# Shaping a nanobody against a bacterial DUF4314 protein

A glutamate sits in a loop of the target, a bacterial DUF4314 domain-containing protein, where four side chains of the starting nanobody gather around it. All structures and binding effects described here are predicted by computation, not measured in a laboratory.

Target sequence: MSYQKGDRVRLVRMGDDPDPVAPGTEGVVVHTADLYFPGERPQMQVSVNWDNGRSLSCIVPPDVLIRVDSAQP

Starting nanobody: QVQLVESGGGLVQAGGSLRLSCAASGSSSGIYTSGWYRQAPGKQRELVATIYSFDETDYADSVKGRFTISRDNAKNTVYLQMNSLKPEDTAVYYCRHGERITFGAEDYWGQGTQVTVSS

This is the structural model for those sequences.
Amino acid sequence: MSYQKGDRVRLVRMGDDPDPVAPGTEGVVVHTADLYFPGERPQMQVSVNWDNGRSLSCIVPPDVLIRVDSAQP
Amino acid sequence: QVQLVESGGGLVQAGGSLRLSCAASGSSSGIYTSGWYRQAPGKQRELVATIYSFDETDYADSVKGRFTISRDNAKNTVYLQMNSLKPEDTAVYYCRHGERITFGAEDYWGQGTQVTVSS
Repeated sequence: MSYQKGDRVRLVRMGDDPDPVAPGTEGVVVHTADLYFPGERPQMQVSVNWDNGRSLSCIVPPDVLIRVDSAQP
Repeated sequence: QVQLVESGGGLVQAGGSLRLSCAASGSSSGIYTSGWYRQAPGKQRELVATIYSFDETDYADSVKGRFTISRDNAKNTVYLQMNSLKPEDTAVYYCRHGERITFGAEDYWGQGTQVTVSS
């Protein structure tokens, strides 16, 4: 599953973080980048402009996002 | 600024054990993955072990059953317990932390610690 700038997403789960974005928060993807380290599982950094003003990125996996329709929050 | 400092390397006879530590200073947030890599003379750096969120781990086939990665989040420290060491484990061992940041991720590497296994 890949994400693109402009996708509206909802956070389902964030992995370990001392101040995570709360599950259920929605936002708009502003950037993605593949994270490659030889031998490690592939991960994708997904930068989101969260509706609540947060901007902490997701790392997928282990974070779980879903793409949502362009519904108003 | 985050700095990673490895320790615990040294010279050991084959069959012996060492425990490597990698302590992070100045960072306590957003670590999504930690890992140990090694590089022997004339070879490319290779993954040894990785610990992910929720304590999932992966190991290189060459070290499975002999090495154990673990972490202590209270100390911002990741460990590599190396048992049943072989001469082919001789390398410089590096730790890596991946950290979430605002609109991005950062990658931090230690300076490395030498492990030498004599026959």

Numbering runs sequentially along each chain, not by an antibody scheme. That glutamate is target Glu40. Target residues are always marked as such, and all others belong to the binder, whose three binding loops are CDR1, CDR2 and CDR3.

## Serine 29 to glycine, isoleucine 31 to serine

Should this variant be considered a downgrade from the starting design? No, it is a large predicted upgrade and becomes the running best. Before and after, these CDR1 positions only graze target Pro18 and Asp16, respectively, so contacts do not explain the gain. Smaller side chains may let the loop settle more easily.

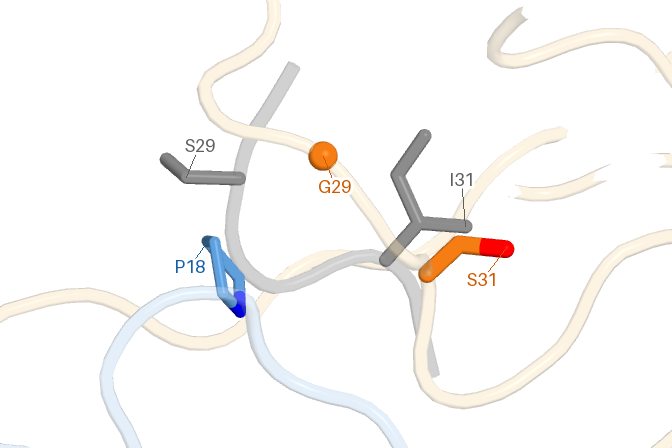
Serine 29 to glycine and isoleucine 31 to serine near target Pro18, with old side chains gray, new ones orange and target residues blue. Here and below, any dashes link polar atoms that lie close in one sampled model; the text goes by what most predictions agree on, which may be fewer bonds.

## Serine 28 to threonine, arginine 96 to aspartate

Do these swaps leave binding better or worse than the running best? Far worse, by prediction, and no reliable pose emerges. Ser28 only brushes target Pro18, but Arg96 in CDR3 rests against target Phe37 and forms a salt bridge with target Glu40. Aspartate plausibly turns that attraction into repulsion.

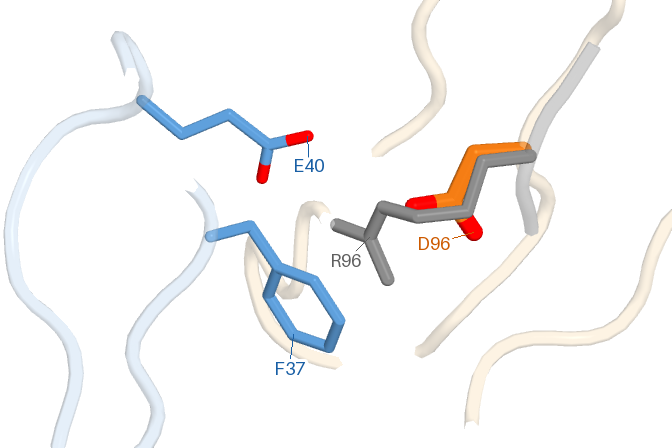
Arginine 96 to aspartate, laid onto the earlier pose, with target Phe37 and Glu40.

## Threonine 102 to glutamate

Would the binder bind better or worse after this swap? Better, as modelled, and it is kept. Thr102 in CDR3 hardly reaches the target, whereas the longer glutamate hydrogen-bonds to both the side chain and backbone of target Ser55. The backbone of Ala105 also gains a hydrogen bond to target Gln45.

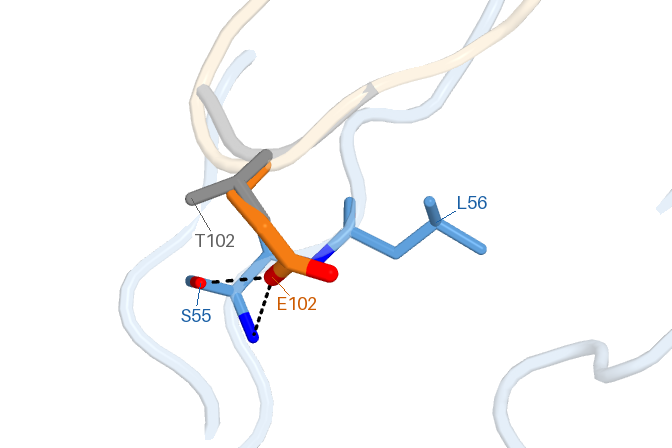
Threonine 102 to glutamate, with target Ser55 and Leu56.

## Glycine 30 to serine, tyrosine 52 to isoleucine, isoleucine 101 to arginine

Is binding impaired by this trio? Yes, predicted binding is severely impaired. In CDR2, Ile52 meets target Pro62 but gives up the tyrosine's packing and hydrogen bond with target Arg41. Ser30 only skims the surface, and Arg101 preserves the backbone bonds to target Ser57. This variant alone cannot assign the blame.

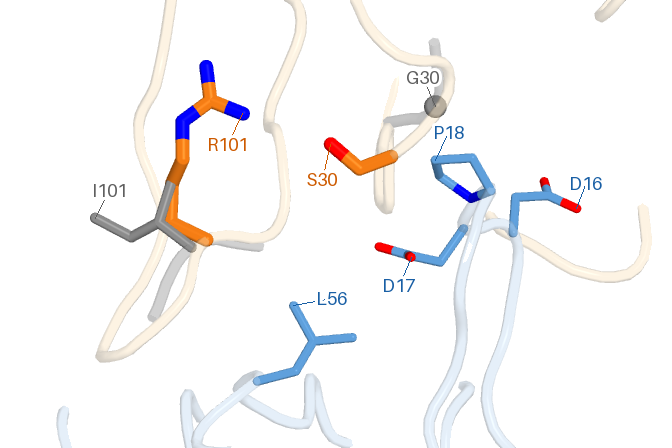
Isoleucine 101 to arginine and glycine 30 to serine, with target Asp16, Asp17, Pro18 and Leu56.

## Tyrosine 52 to isoleucine, isoleucine 101 to arginine

Should this pair be considered a gain-of-binding variant? No, it is expected to lose binding heavily. Ile52 again trades target Arg41 for target Pro62. Arg101 now forms a salt bridge with target Asp63, but Phe103 loses its packing against target Ser47 and Val48. A second arginine beside Arg100 may unsettle CDR3.

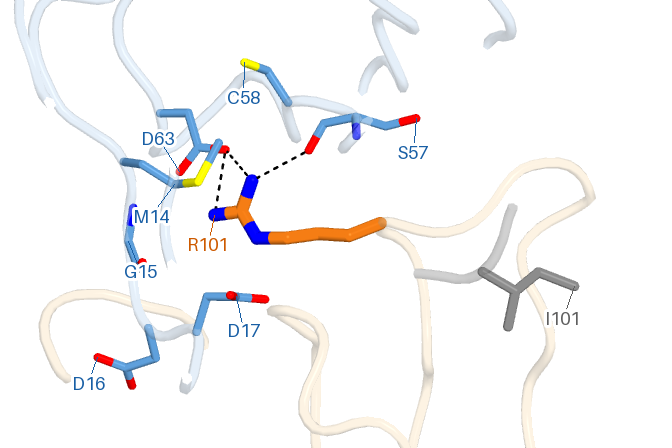
Isoleucine 101 to arginine, with the old binder laid onto the new pose, near target Met14, Ser57 and Asp63.

## Glutamate 102 to leucine, aspartate 107 to isoleucine

Do these swaps improve recognition of the target? No, computed recognition worsens sharply. Leu102 still touches target Ser55, but its hydrocarbon side chain cannot make the glutamate's hydrogen bonds. Position 107 stays against target Phe37, so the lost bonds are the more visible suspect.

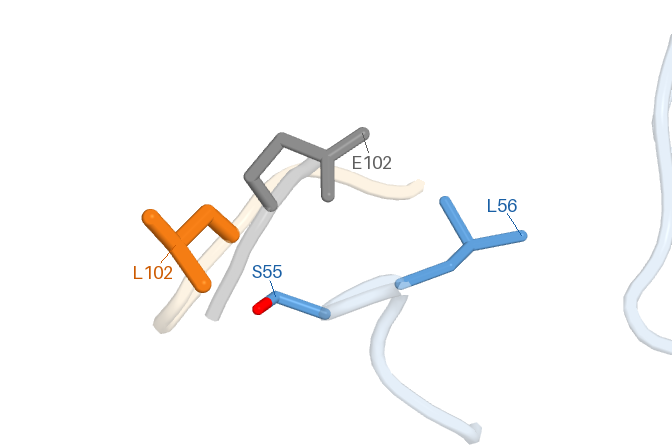
Glutamate 102 to leucine, with target Ser55 and Leu56.

## Glycine 30 to serine, tyrosine 52 to isoleucine

Is this variant a downgrade from the running best? No, it is essentially a lateral move in the prediction, and is not kept. Ser30 gains a hydrogen bond to target Asp17, while Ile52 shifts to target Pro62 and both Glu56 and Arg100 lose a salt bridge. The same pair fares far worse with Arg101 added, which singles out that arginine as harmful.

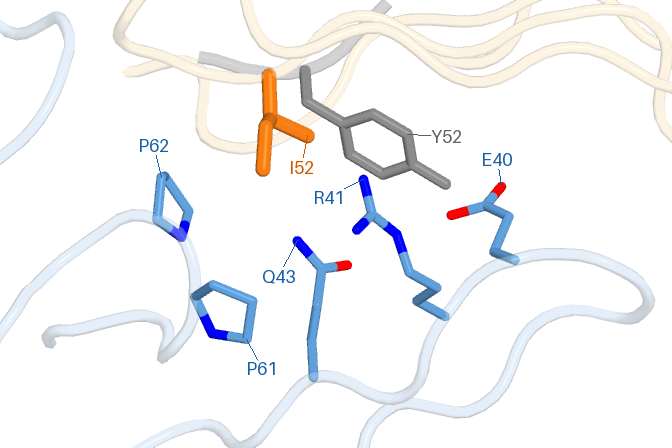
Tyrosine 52 to isoleucine, with target Arg41, Pro61 and Pro62.

## Glycine 30 to serine, aspartate 107 to threonine

Does this pair leave binding better or worse? Better, as computed, and both swaps carry forward. The Ser30 hydroxyl offers target Asp17 a hydrogen bond that glycine lacks. Thr107 keeps the contact with target Phe37, where a neutral side chain may suit the aromatic ring better than a charged one. Either swap could be responsible.

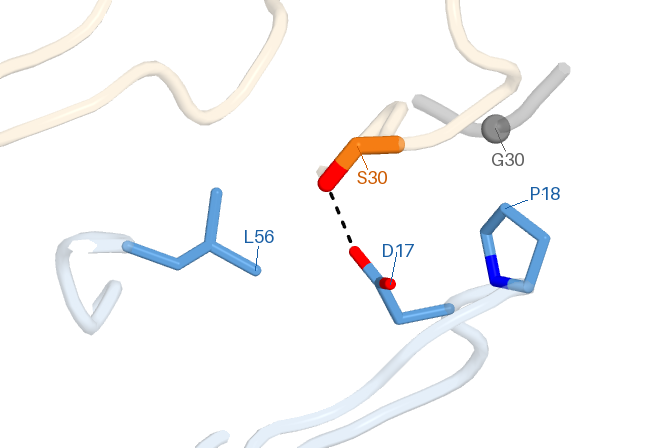
Glycine 30 to serine, with target Asp17, Pro18 and Leu56.

## Serine 28 to threonine, serine 30 to isoleucine, arginine 100 to leucine

Would the binder bind better or worse after these swaps? Much worse, the model suggests, and the pose shifts. Leu100 touches target Ile59 but cannot replace the arginine's salt bridges to target Asp17 and Asp63. Ile30 also drops the hydrogen bond to target Asp17, and Thr28 makes no lasting contact. Nonpolar side chains seem ill suited to this acidic patch.

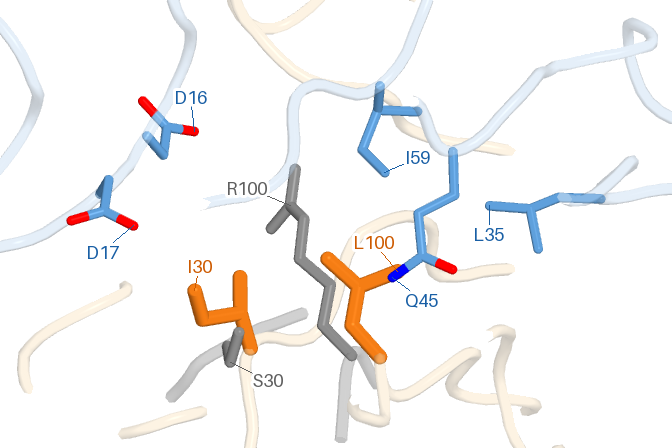
Arginine 100 to leucine and serine 30 to isoleucine, with the old binder laid onto the new pose, near target Asp16, Asp17 and Ile59.

## Arginine 96 to alanine, glutamate 102 to glutamine

Is binding impaired here? Yes, it is predicted to weaken. Gln102 makes hydrogen bonds to target Ser55 and Leu56, but Ala96 scarcely reaches target Phe37 and has no charge for target Glu40. The missing arginine is the likelier cause.

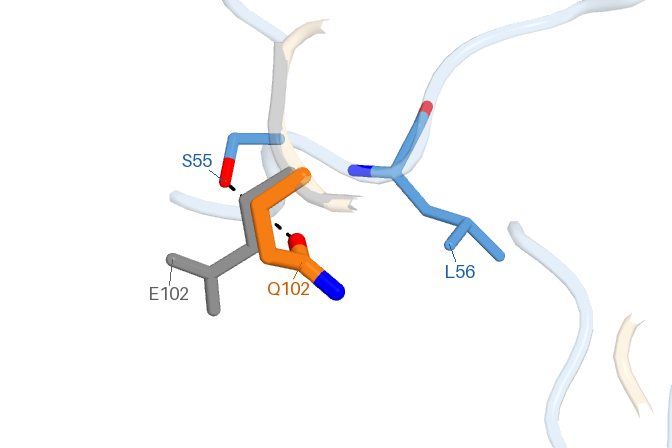
Glutamate 102 to glutamine, with target Ser55 and Leu56.

## Tyrosine 52 to phenylalanine, arginine 96 to proline, phenylalanine 103 to leucine

Is this a gain-of-binding variant? No, it shows a large modelled loss. Phe52 lacks the hydroxyl that bonds to the backbone of target Arg41, and Pro96 forfeits the salt bridge to target Glu40. Leu103 keeps its backbone bonds but misses target Val30, Val48 and Asn49, which the larger ring covers. All three may contribute.

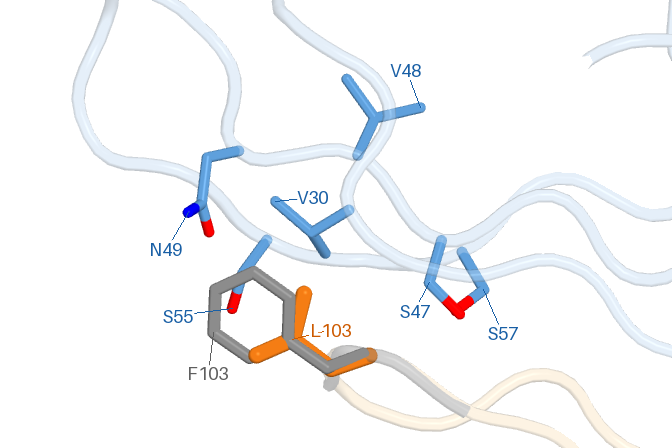
Phenylalanine 103 to leucine, with target Val30, Ser47, Val48, Asn49 and Ser55.

## Threonine 50 to histidine, arginine 100 to asparagine

Does this pair confer improved recognition? No, predicted recognition worsens greatly, and the binder cannot be placed with confidence. Histidine may crowd target Glu40, where the compact Thr50 fits. The short, neutral asparagine cannot reproduce the salt bridges to target Asp17 and Asp63.

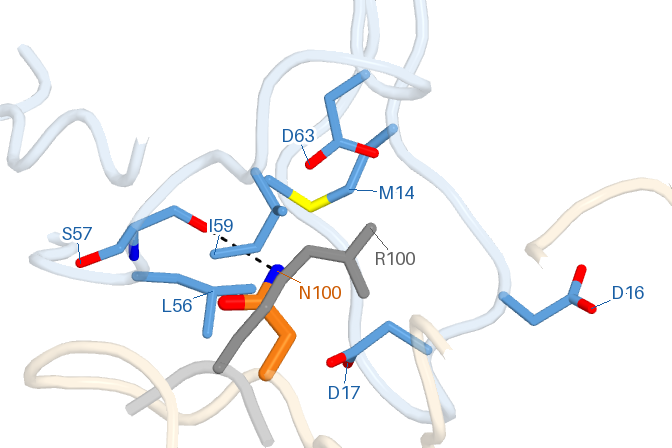
Arginine 100 to asparagine, with target Met14, Asp17, Leu56 and Asp63.

## Glycine 29 to methionine, arginine 96 to histidine

Should we count this variant as a downgrade? Yes, a predicted downgrade. His96 stays against target Phe37 but offers target Glu40 a hydrogen bond in place of a salt bridge. Met29 finds no stable partner, and neighboring Ser30 loses its bond to target Asp17, so either loop could account for the decline.

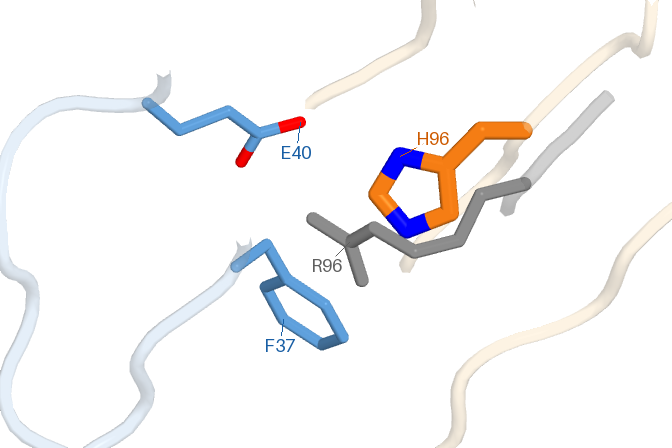
Arginine 96 to histidine, with target Phe37 and Glu40.

## Tyrosine 32 to methionine

Does this swap leave binding better or worse than the running best? Worse, as modelled. Methionine retains this CDR1 position's contacts with target Leu35 and Ile59 but not target Gln43. Elsewhere, Phe54 lets go of target Asp16 and Arg100 loses its salt bridge to target Asp17, suggesting that the disturbance spreads.

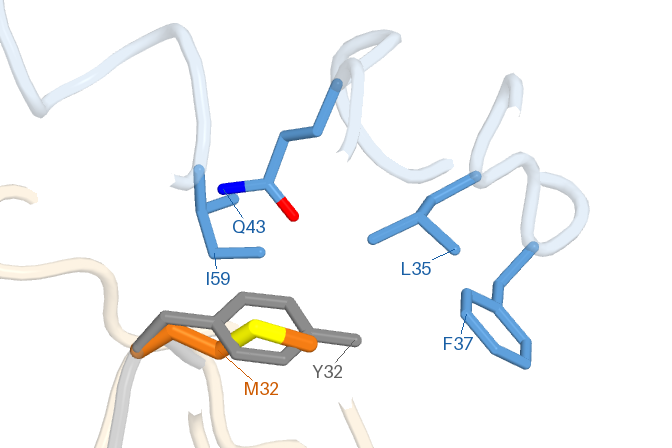
Tyrosine 32 to methionine, with target Leu35, Gln43 and Ile59.

## Tyrosine 32 to glycine, tyrosine 52 to isoleucine, glutamate 56 to aspartate

Would the binder bind better or worse after this trio? Better, by prediction, and all three are kept. Gly32 gives up the tyrosine's packing, but Ser31 gains a backbone-to-backbone hydrogen bond with target Asp16. Ile52 loses the tyrosine's hydrogen bond yet lies against target Arg41, Pro61 and Pro62, while Asp56 preserves the salt bridge to target Arg41. Removing both rings may let the loops reseat, though no swap can be credited alone.

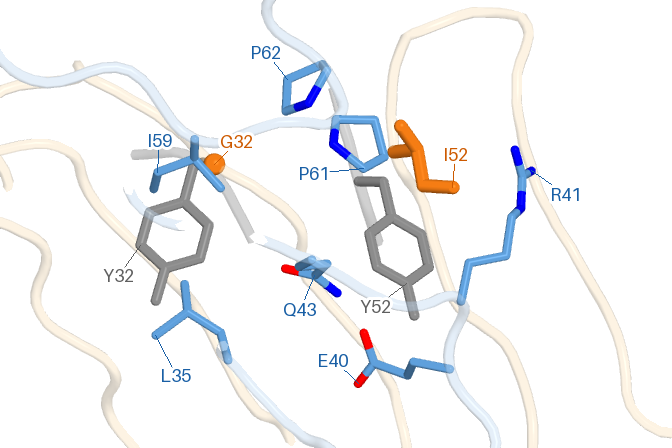
Tyrosine 52 to isoleucine and tyrosine 32 to glycine, with target Leu35, Arg41, Ile59, Pro61 and Pro62.

## Serine 30 to aspartate, threonine 33 to asparagine

Is binding impaired by these CDR1 swaps? Yes, computed binding falls steeply. Asp30 loses the hydrogen bond to target Asp17 and brings a negative charge near target Asp16 and Asp17, which probably repel it. Asn33 still bonds to target Gln43 but no longer nestles against it, and the Ser31 backbone bond disappears.

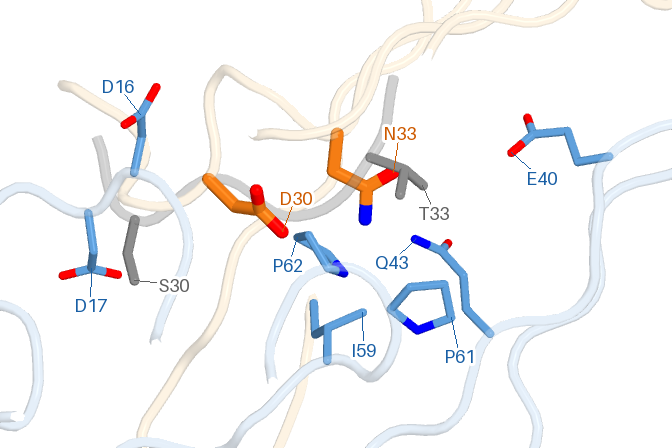
Threonine 33 to asparagine and serine 30 to aspartate, with target Asp16, Asp17 and Gln43.

## What this target wants from a binder

The overall best carries Gly29, Ser30, Ser31, Gly32, Ile52, Asp56, Glu102 and Thr107, and is predicted to bind far better than the starting nanobody.

Its sequence: QVQLVESGGGLVQAGGSLRLSCAASGSSGSSGTSGWYRQAPGKQRELVATIISFDDTDYADSVKGRFTISRDNAKNTVYLQMNSLKPEDTAVYYCRHGERIEFGAETYWGQGTQVTVSS

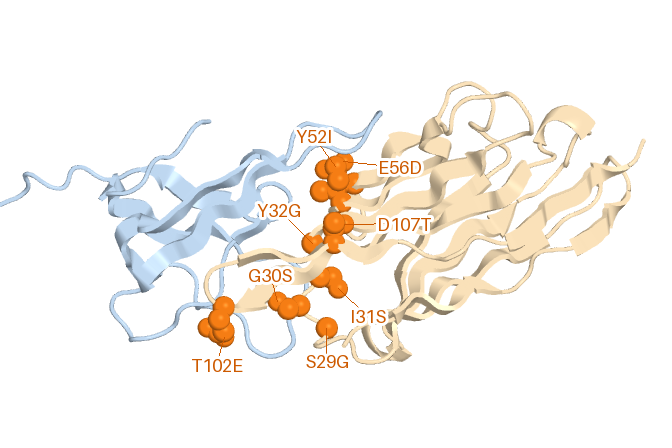
The final complex, with the target pale blue, the binder pale orange and the changed side chains as orange spheres.

The predictions favor matched charges: Arg96 for target Glu40, Arg100 for target Asp17 and Asp63, Arg71 for target Asp16, and acidic residues at 56 and 58 for target Arg41. Tyr37, Leu47 and Thr50 complete the enclosure of target Glu40. Every variant replacing Arg96 or Arg100 fares worse, although each carries other swaps too.

They also favor a CDR3 backbone bonded along target Ser55 and Ser57, with a long polar side chain at 102 and an aromatic ring at 103. In CDR1, small residues do well, with serine at 30 for target Asp17 and threonine at 33 for target Gln43. Glycine at 32 and isoleucine at 52 are favored as a set with aspartate at 56.

The clearest things to avoid are arginine at 101 and methionine in place of tyrosine at 32. With less certainty, the predictions also discourage an acidic or bulky nonpolar residue at 30, and nonpolar residues at 102 and 107 together.